Shaping a minibinder against a cyclin-like domain

A tyrosine stood out from one of the target's helices, offering a binder both a broad aromatic face and a polar tip. The target was a cyclin-like domain-containing protein from Rhabditidae, and the binder was a 93-residue minibinder. All structures and binding effects described here were computed, and none was measured.

Target sequence: MLFPSGWIFPQDSIKSTPSIKQGCTYEADERFRREGIKMIMSIGQTLRLKVNPTLATAAVYFHRFYMSHSFQNTPRELAALGCLFLAGKVEETPKKVRDLLRVAQTQFPSLYTETKPEDIMGIERVLLRTLKFDLQVDHPYKYLLEYIQKHNLSAEISKRYMQAAYAFVNDSYATTLCLLWEPQVLAVAFIDLSFHMNTKTYTPKPDWWDEHILNLTSTIVEDICHVVLDFYSVSKSEKFDFGS

Starting binder sequence: SEVEEKVKKVAKKAFKQAKTGLEVLKVIVAILAIVDSGDLDELLDNFTFEDALDDEFFDGFSDEDFDEFDDEQLNELVRWVLRLVRRKLARRR

Backbone model:
Amino acid sequence: MLFPSGWIFPQDSIKSTPSIKQGCTYEADERFRREGIKMIMSIGQTLRLKVNPTLATAAVYFHRFYMSHSFQNTPRELAALGCLFLAGKVEETPKKVRDLLRVAQTQFPSLYTETKPEDIMGIERVLLRTLKFDLQVDHPYKYLLEYIQKHNLSAEISKRYMQAAYAFVNDSYATTLCLLWEPQVLAVAFIDLSFHMNTKTYTPKPDWWDEHILNLTSTIVEDICHVVLDFYSVSKSEKFDFGS
Amino acid sequence: SEVEEKVKKVAKKAFKQAKTGLEVLKVIVAILAIVDSGDLDELLDNFTFEDALDDEFFDGFSDEDFDEFDDEQLNELVRWVLRLVRRKLARRR
């Protein structure tokens, strides 16, 4: 078990966030998080930002922010832009406030009609204080490659598992997994999920991750997989109507 | 339990039809979505492989075909899915 950051929360903390304490249901808190991440991903990708690392970092900032602030007090659409603006600078892929706002207003007109550049600058200052200027974020992507290589599979087969696990990492940012688990643990879980999808090609030993992560149980790995699989189930049925 | 036996049968039938990892993923997601619903028996009785494939919402996944599962591979995948189902059913309580 690694604790390189003070930003890994106990499992039950996501059931008692500031939003929930102020009357939001757990399901609504999760939905608002998914909506905020969708805004980050949609706006960022239109501006040709990559999920790895910039949009992933923005997503982590968003989730961390809402462990100290409530959706009732700070709208998710404003925090999403603030996180994206800050992550762009931290990951050395900066975008101008006006460009972020223009794309946001085009894609989500009902949410950003009244938003001004000074609102984004203001939320960035709150975000910096909330994050205690701890802005470097480690992500699962680099551990995917490291761990998959240890299985000594052909380059083509390794690429398949890498592509699937990579997609799981990207999609996981819509969940709160990055608040609960170190990136190495998430990498293991998503590699394991990709193995189960493709058992026809390769079946790893049980607990294959023991050489990478001490004391990781299959129960934990399955719980992480469950969260991502539940996200696909929920998002399949959701329709986000932020405007035409 | 009876629900678990139904899931086992439905999963085996659906996974035999899957030709790609993406199709396997879609089946897994569809089964777990049914377990979340209030009418497990009715939805499981009506589940088809084609229903699992209805939506195109998984970006970035390879759609390359693979050979059919042998029986041991199929049984291992089904056992794994059943573990996920059991944990989900326990949480609904």

That tyrosine, Tyr232, lay in a largely nonpolar patch with the target's Phe168, Met197 and Leu229, bordered by charged residues such as Lys200, Glu222 and Lys236. The binder met this surface with its second helix, its fifth helix and the loops between them. Each round made one or more swaps in the parent sequence, meaning the best design up to that point.

Carrying A18S and R87K, the binder of round 1 was about level with the starting design in predicted binding. In a binder loop, Ala18 had made a backbone hydrogen bond to the target's Lys200, whereas serine found no lasting partner. On the fifth helix, Lys87 preserved the arginine's salt bridge to the target's Asp223 and also reached Glu222, His226 and the backbone of Thr219. Loss and gain may have cancelled, or both may have mattered little. Neither swap was kept.

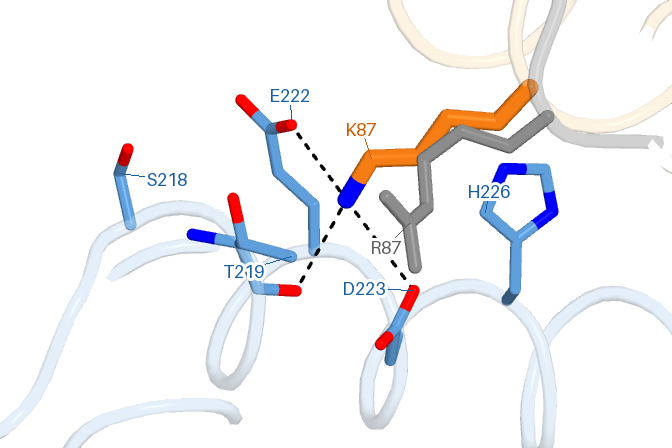
R87K beside the target's Thr219, Glu222, Asp223 and His226, with the old side chain gray, the new one orange and target residues blue. Only one of the repeated predictions is pictured each time, with dashes for its possible hydrogen bonds; the text goes by what most predictions agree on, which may be fewer bonds.

With F69Y present in round 2, the modelled hold on the target stayed much the same. Either ring at this binder loop position rested against the target's Lys200, and the added hydroxyl found no partner. Elsewhere, the binder's Asp55 gained a salt bridge to Lys236, while its Asp67 traded a backbone hydrogen bond to Lys200 for simple contact. Phenylalanine stayed.

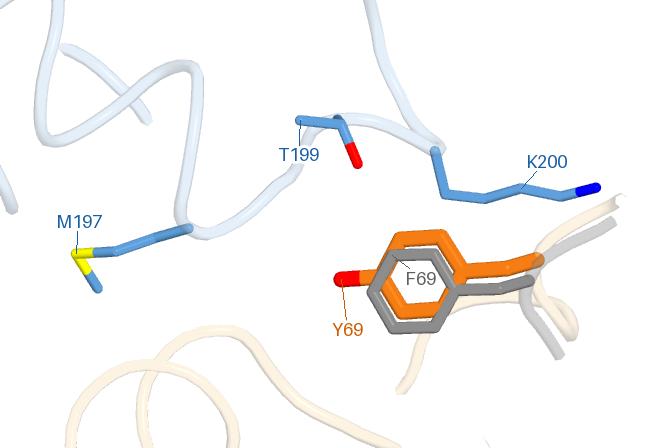
F69Y near the target's Met197, Thr199 and Lys200.

When S62P was applied in round 3, predicted binding strengthened. The binder's Ser62 had only grazed the target's Gln163, but proline settled against both Gln163 and Ala164. Backbone hydrogen bonds also appeared from the binder's Gly60 to Gln163 and from its Val29 to Ser233. Proline supplies a nonpolar ring and restricts the backbone, so it plausibly both filled space and steadied this loop. The variant became the parent sequence.

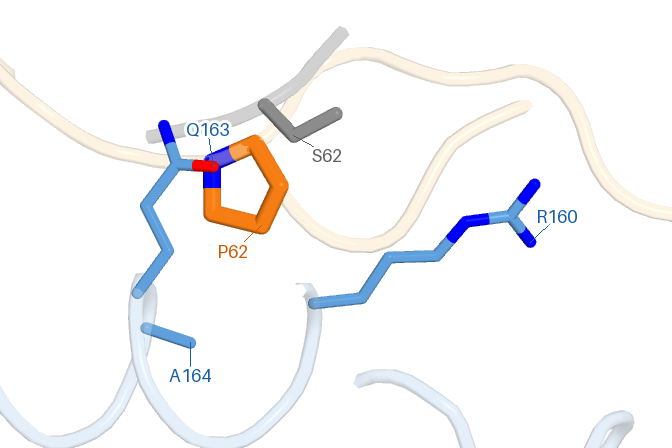
S62P beside the target's Arg160, Gln163 and Ala164.

In round 4, the complex bearing R83H was predicted to be about as tight as that of the parent sequence. Arg83, on the binder's fifth helix, had leaned on the target's Glu222 and formed a salt bridge with it. Histidine, shorter and mostly uncharged, scarcely reached the glutamate. The bridge therefore seemed dispensable, as ion pairs exposed to water often are. The swap was not adopted.

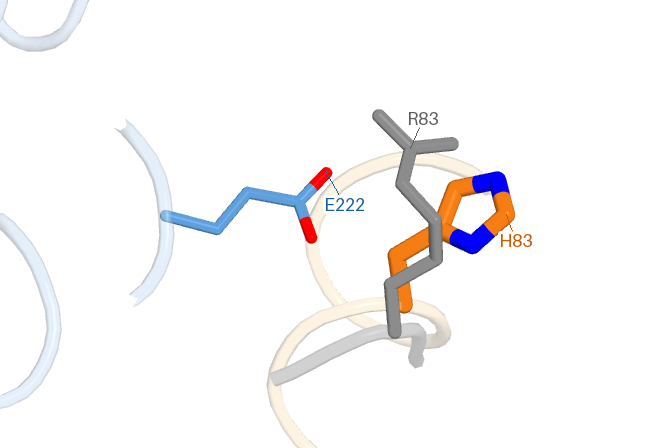
R83H opposite the target's Glu222.

Carrying F61M, the binder of round 5 was impaired in predicted binding. From its loop, the binder's Phe61 had covered the target's Ala164, Ala167, Phe168 and Met197. Methionine retained only Ala164 and Met197, and although the binder's Phe58 now reached Phe168, the Val29 hydrogen bond disappeared. Alanines leave room on a helix surface, which a flat ring probably filled better than a thin, flexible chain. Phe61 was retained.

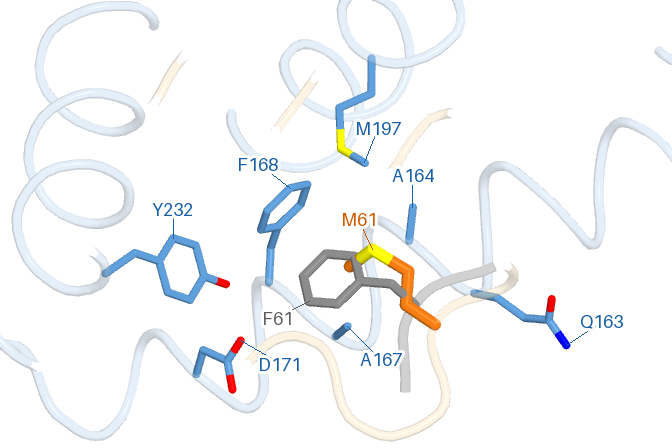
F61M among the target's Ala164, Ala167, Phe168, Met197 and Tyr232.

With L25M and R83K present in round 6, the binder's hold was predicted to loosen. On its second helix, Met25 kept the leucine's contacts with the target's Phe168 and Met197 and added Leu229. Lys83 kept the salt bridge to Glu222 but lay less closely against it. These contacts did not explain the decline. Since histidine had been tolerated at position 83, methionine's flexibility was a possible cause, but neither swap was tested alone. Both were dropped.

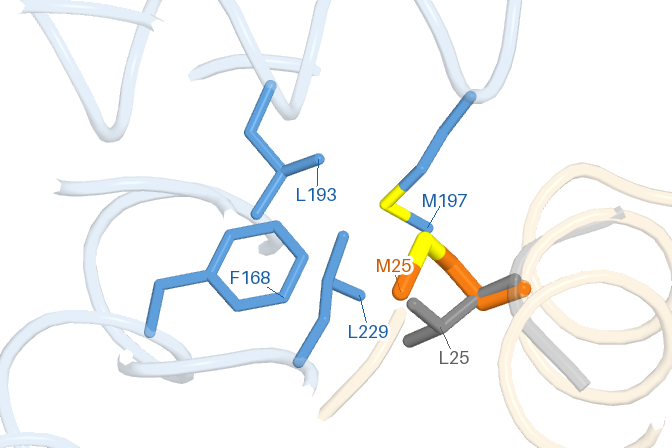
L25M facing the target's Phe168, Leu193, Met197 and Leu229.

When D55N and F66I were applied in round 7, computed binding grew stronger. Both lay in binder loops. Asn55 still touched the target's Lys236, though without the salt bridge aspartate had made in the parent sequence, and Ile66 took over the ring's contact with Lys200. The binder's Asp54 gained a backbone hydrogen bond to Lys236 and its Phe61 reached Tyr232, while the Val29 hydrogen bond was lost. The loops may have seated better as a whole, but the credit could not be divided. Both swaps entered the parent sequence.

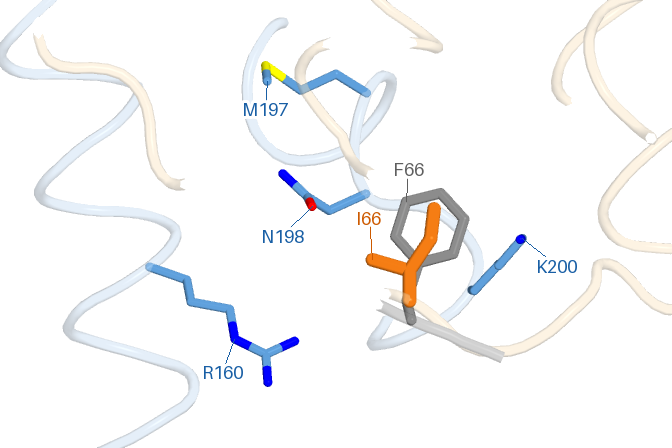
F66I near the target's Arg160, Met197, Asn198 and Lys200.

The complex bearing D65G and F69E, in round 8, was predicted to be looser than with the parent sequence. Binder position 65 only brushed the target's Arg160 before and after. Glu69 stayed against Lys200 and added a salt bridge, and the binder's Glu64 gained one to Arg160. The new ion pairs apparently could not make up for a lost aromatic ring, a loop made floppier by glycine, or both. The pair was discarded.

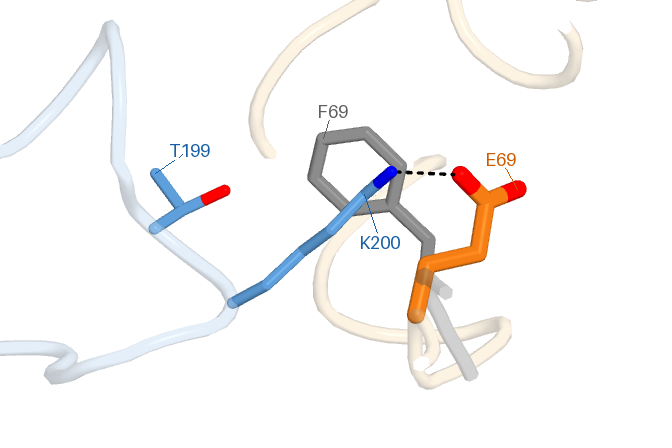
F69E beside the target's Thr199 and Lys200.

Carrying E68K and L84I, the binder of round 9 was weaker in modelled binding. Its loop position 68 hardly met the target's Lys200 with either charge. On the fifth helix, Leu84 had touched the target's Glu222 and His226 and made a backbone hydrogen bond to the histidine; isoleucine kept only the side-chain contact with His226. The hydrogen bonds from the binder's Asp54 and Gly60 also vanished. Isoleucine's branching near the backbone may have fitted poorly, or the new lysine may have been repelled by Lys200. Neither was kept.

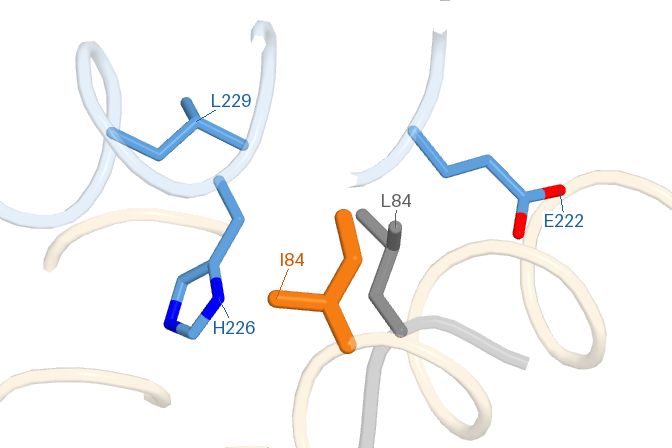
L84I opposite the target's Glu222, His226 and Leu229.

With F58V and D65W present in round 10, the predicted hold loosened sharply. In the binder's loops, Val58 still touched the target's Tyr232, though with a much smaller side chain, and Trp65 gave up the aspartate's faint contact with Arg160. The binder's Phe57 slid from the target's Phe231 and Tyr232 toward Lys236, and the Gly60 hydrogen bond was lost. Removing a ring beside Tyr232 could have unsettled the loop, as could adding a bulky tryptophan with no partner. Both were rejected.

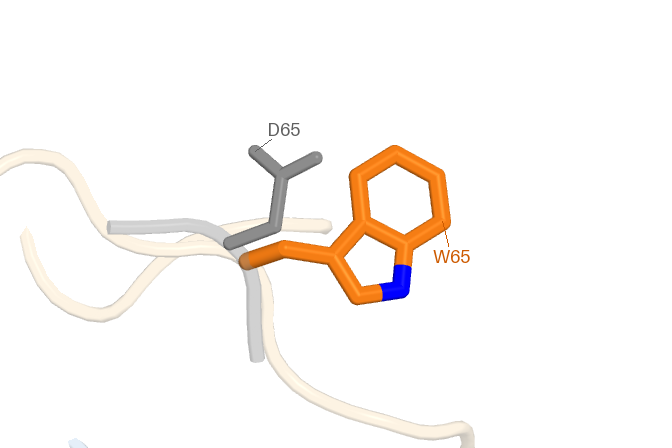
D65W, with no target residue near enough to be drawn.

When L32Y and F61N were applied in round 11, predicted binding weakened. On the binder's second helix, Tyr32 kept the leucine's contact with the target's Leu229, reached Asp230 and hydrogen-bonded to His226. Asn61, however, lost the ring's whole footing on Ala164, Ala167, Phe168 and Tyr232, and surrounding loop contacts rearranged. A small polar amide seemed ill suited to that patch, in keeping with the methionine result, though the tyrosine may have contributed. The parent sequence stood.

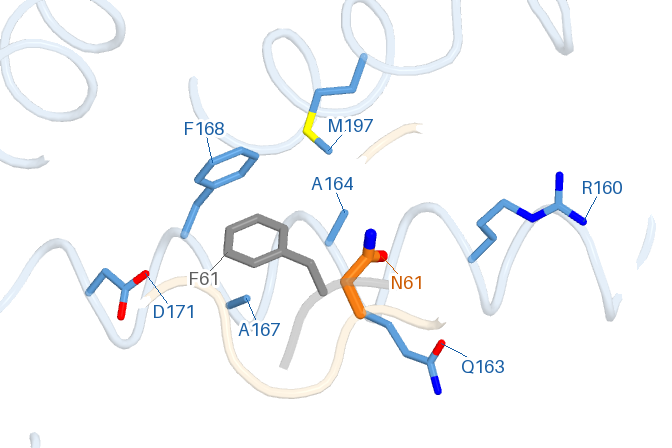
F61N near the target's Ala164, Ala167, Phe168 and Met197.

In round 12, the complex bearing L32Y and P62E was predicted to be much looser than with the parent sequence. The binder's Tyr32 made the same contacts as before, while its Leu84 lost the hydrogen bond to the target's His226. Glu62 hydrogen-bonded to Gln163 but surrendered proline's contacts with Arg160 and Ala164, and the Gly60 hydrogen bond went too. This fitted the idea that proline organized the loop, although the tyrosine's share remained unknown. Neither swap went forward.

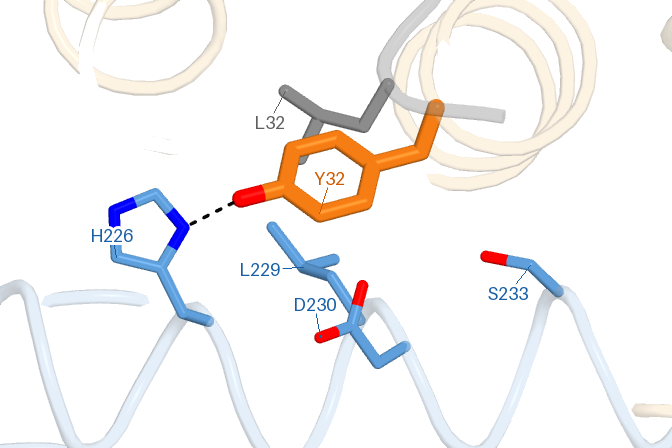
L32Y beside the target's His226, Leu229, Asp230 and Ser233.

Carrying L25V and N55Y, the binder of round 13 was essentially unchanged in predicted binding. Its Val25 still reached the target's Phe168 and Met197, suggesting that a smaller branched side chain could serve there. Its Tyr55 touched Ser233 as well as Lys236, but the neighboring Asp54 lost its hydrogen bond and other loop contacts shifted. With no net benefit, the pair was set aside.

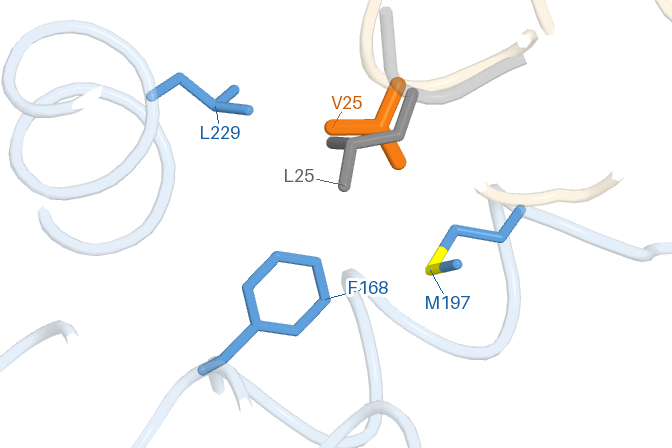
L25V facing the target's Phe168, Met197 and Leu229.

With F57V present in round 14, the binder's hold was predicted to tighten. Its loop residue Phe57 had lain against the target's Phe231, Tyr232 and Ser235. Valine released Phe231, kept the other two and added Lys236. A compact side chain perhaps sat more comfortably along this helix, while its branching limited the loop's freedom. The variant became the parent sequence.

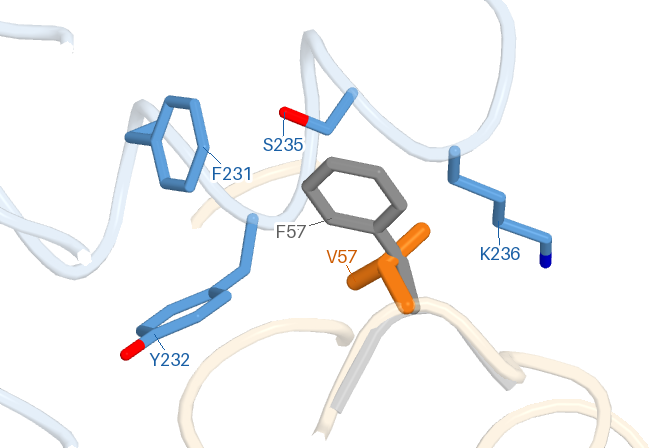
F57V beside the target's Phe231, Tyr232, Ser235 and Lys236.

When E68Q was applied in round 15, modelled binding persisted with little change. Glutamine, like glutamate, only skimmed the target's Lys200, so a negative charge at this binder position appeared to contribute little. Glu68 remained.

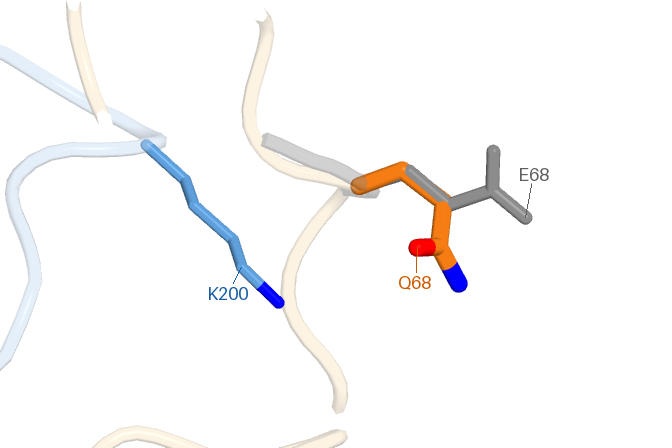
E68Q near the target's Lys200.

The complex bearing D70T, in round 16, was predicted to be about as tight as with the parent sequence. Neither side chain at this binder loop position engaged the target consistently. Contacts gained elsewhere, including the binder's Phe61 with the target's Met197, brought no clear advantage, and the swap was left out.

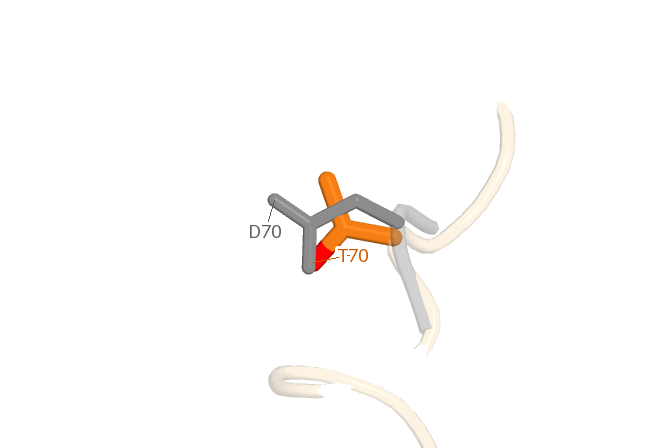
D70T, with no target residue within drawing range.

The best design overall came from round 14 and combined D55N, F57V, S62P and F66I, all in loops. Its interface was modelled with confidence, and its predicted binding was far better than that of the starting design.

Final binder sequence: SEVEEKVKKVAKKAFKQAKTGLEVLKVIVAILAIVDSGDLDELLDNFTFEDALDNEVFDGFPDEDIDEFDDEQLNELVRWVLRLVRRKLARRR

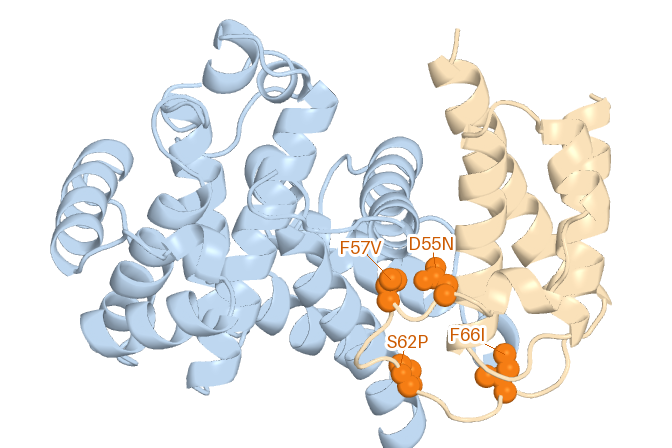
The whole final complex, with the target pale blue, the binder pale orange and side chains that differ from the start as orange spheres.

The predictions favored a binder that covered the target's nonpolar patch with well-fitted side chains. The clearest preferences, each isolated by a single swap, were phenylalanine at binder position 61 over the target's Ala164, Ala167 and Phe168, proline at 62 against Gln163 and Ala164, and a compact valine at 57 beside Tyr232. Paired swaps gave weaker support to the binder's Phe58, Leu84, Asn55 and Ile66, a branched aliphatic residue at 25 and an aromatic ring at 69. Its Val24, Ile28, Val29 and Trp80 supplied further nonpolar contact but were never varied.

At the charged border, the predictions were more permissive: the binder's Arg83 and Glu68 could each give up their charge, and added salt bridges did not reliably help. They argued against replacing the ring at 61 with a flexible or polar chain and, less certainly, against glutamate at 62, tyrosine at 32, and glycine or tryptophan at 65. Above all, they favored loops whose shape complemented the target's surface around Phe168 and Tyr232.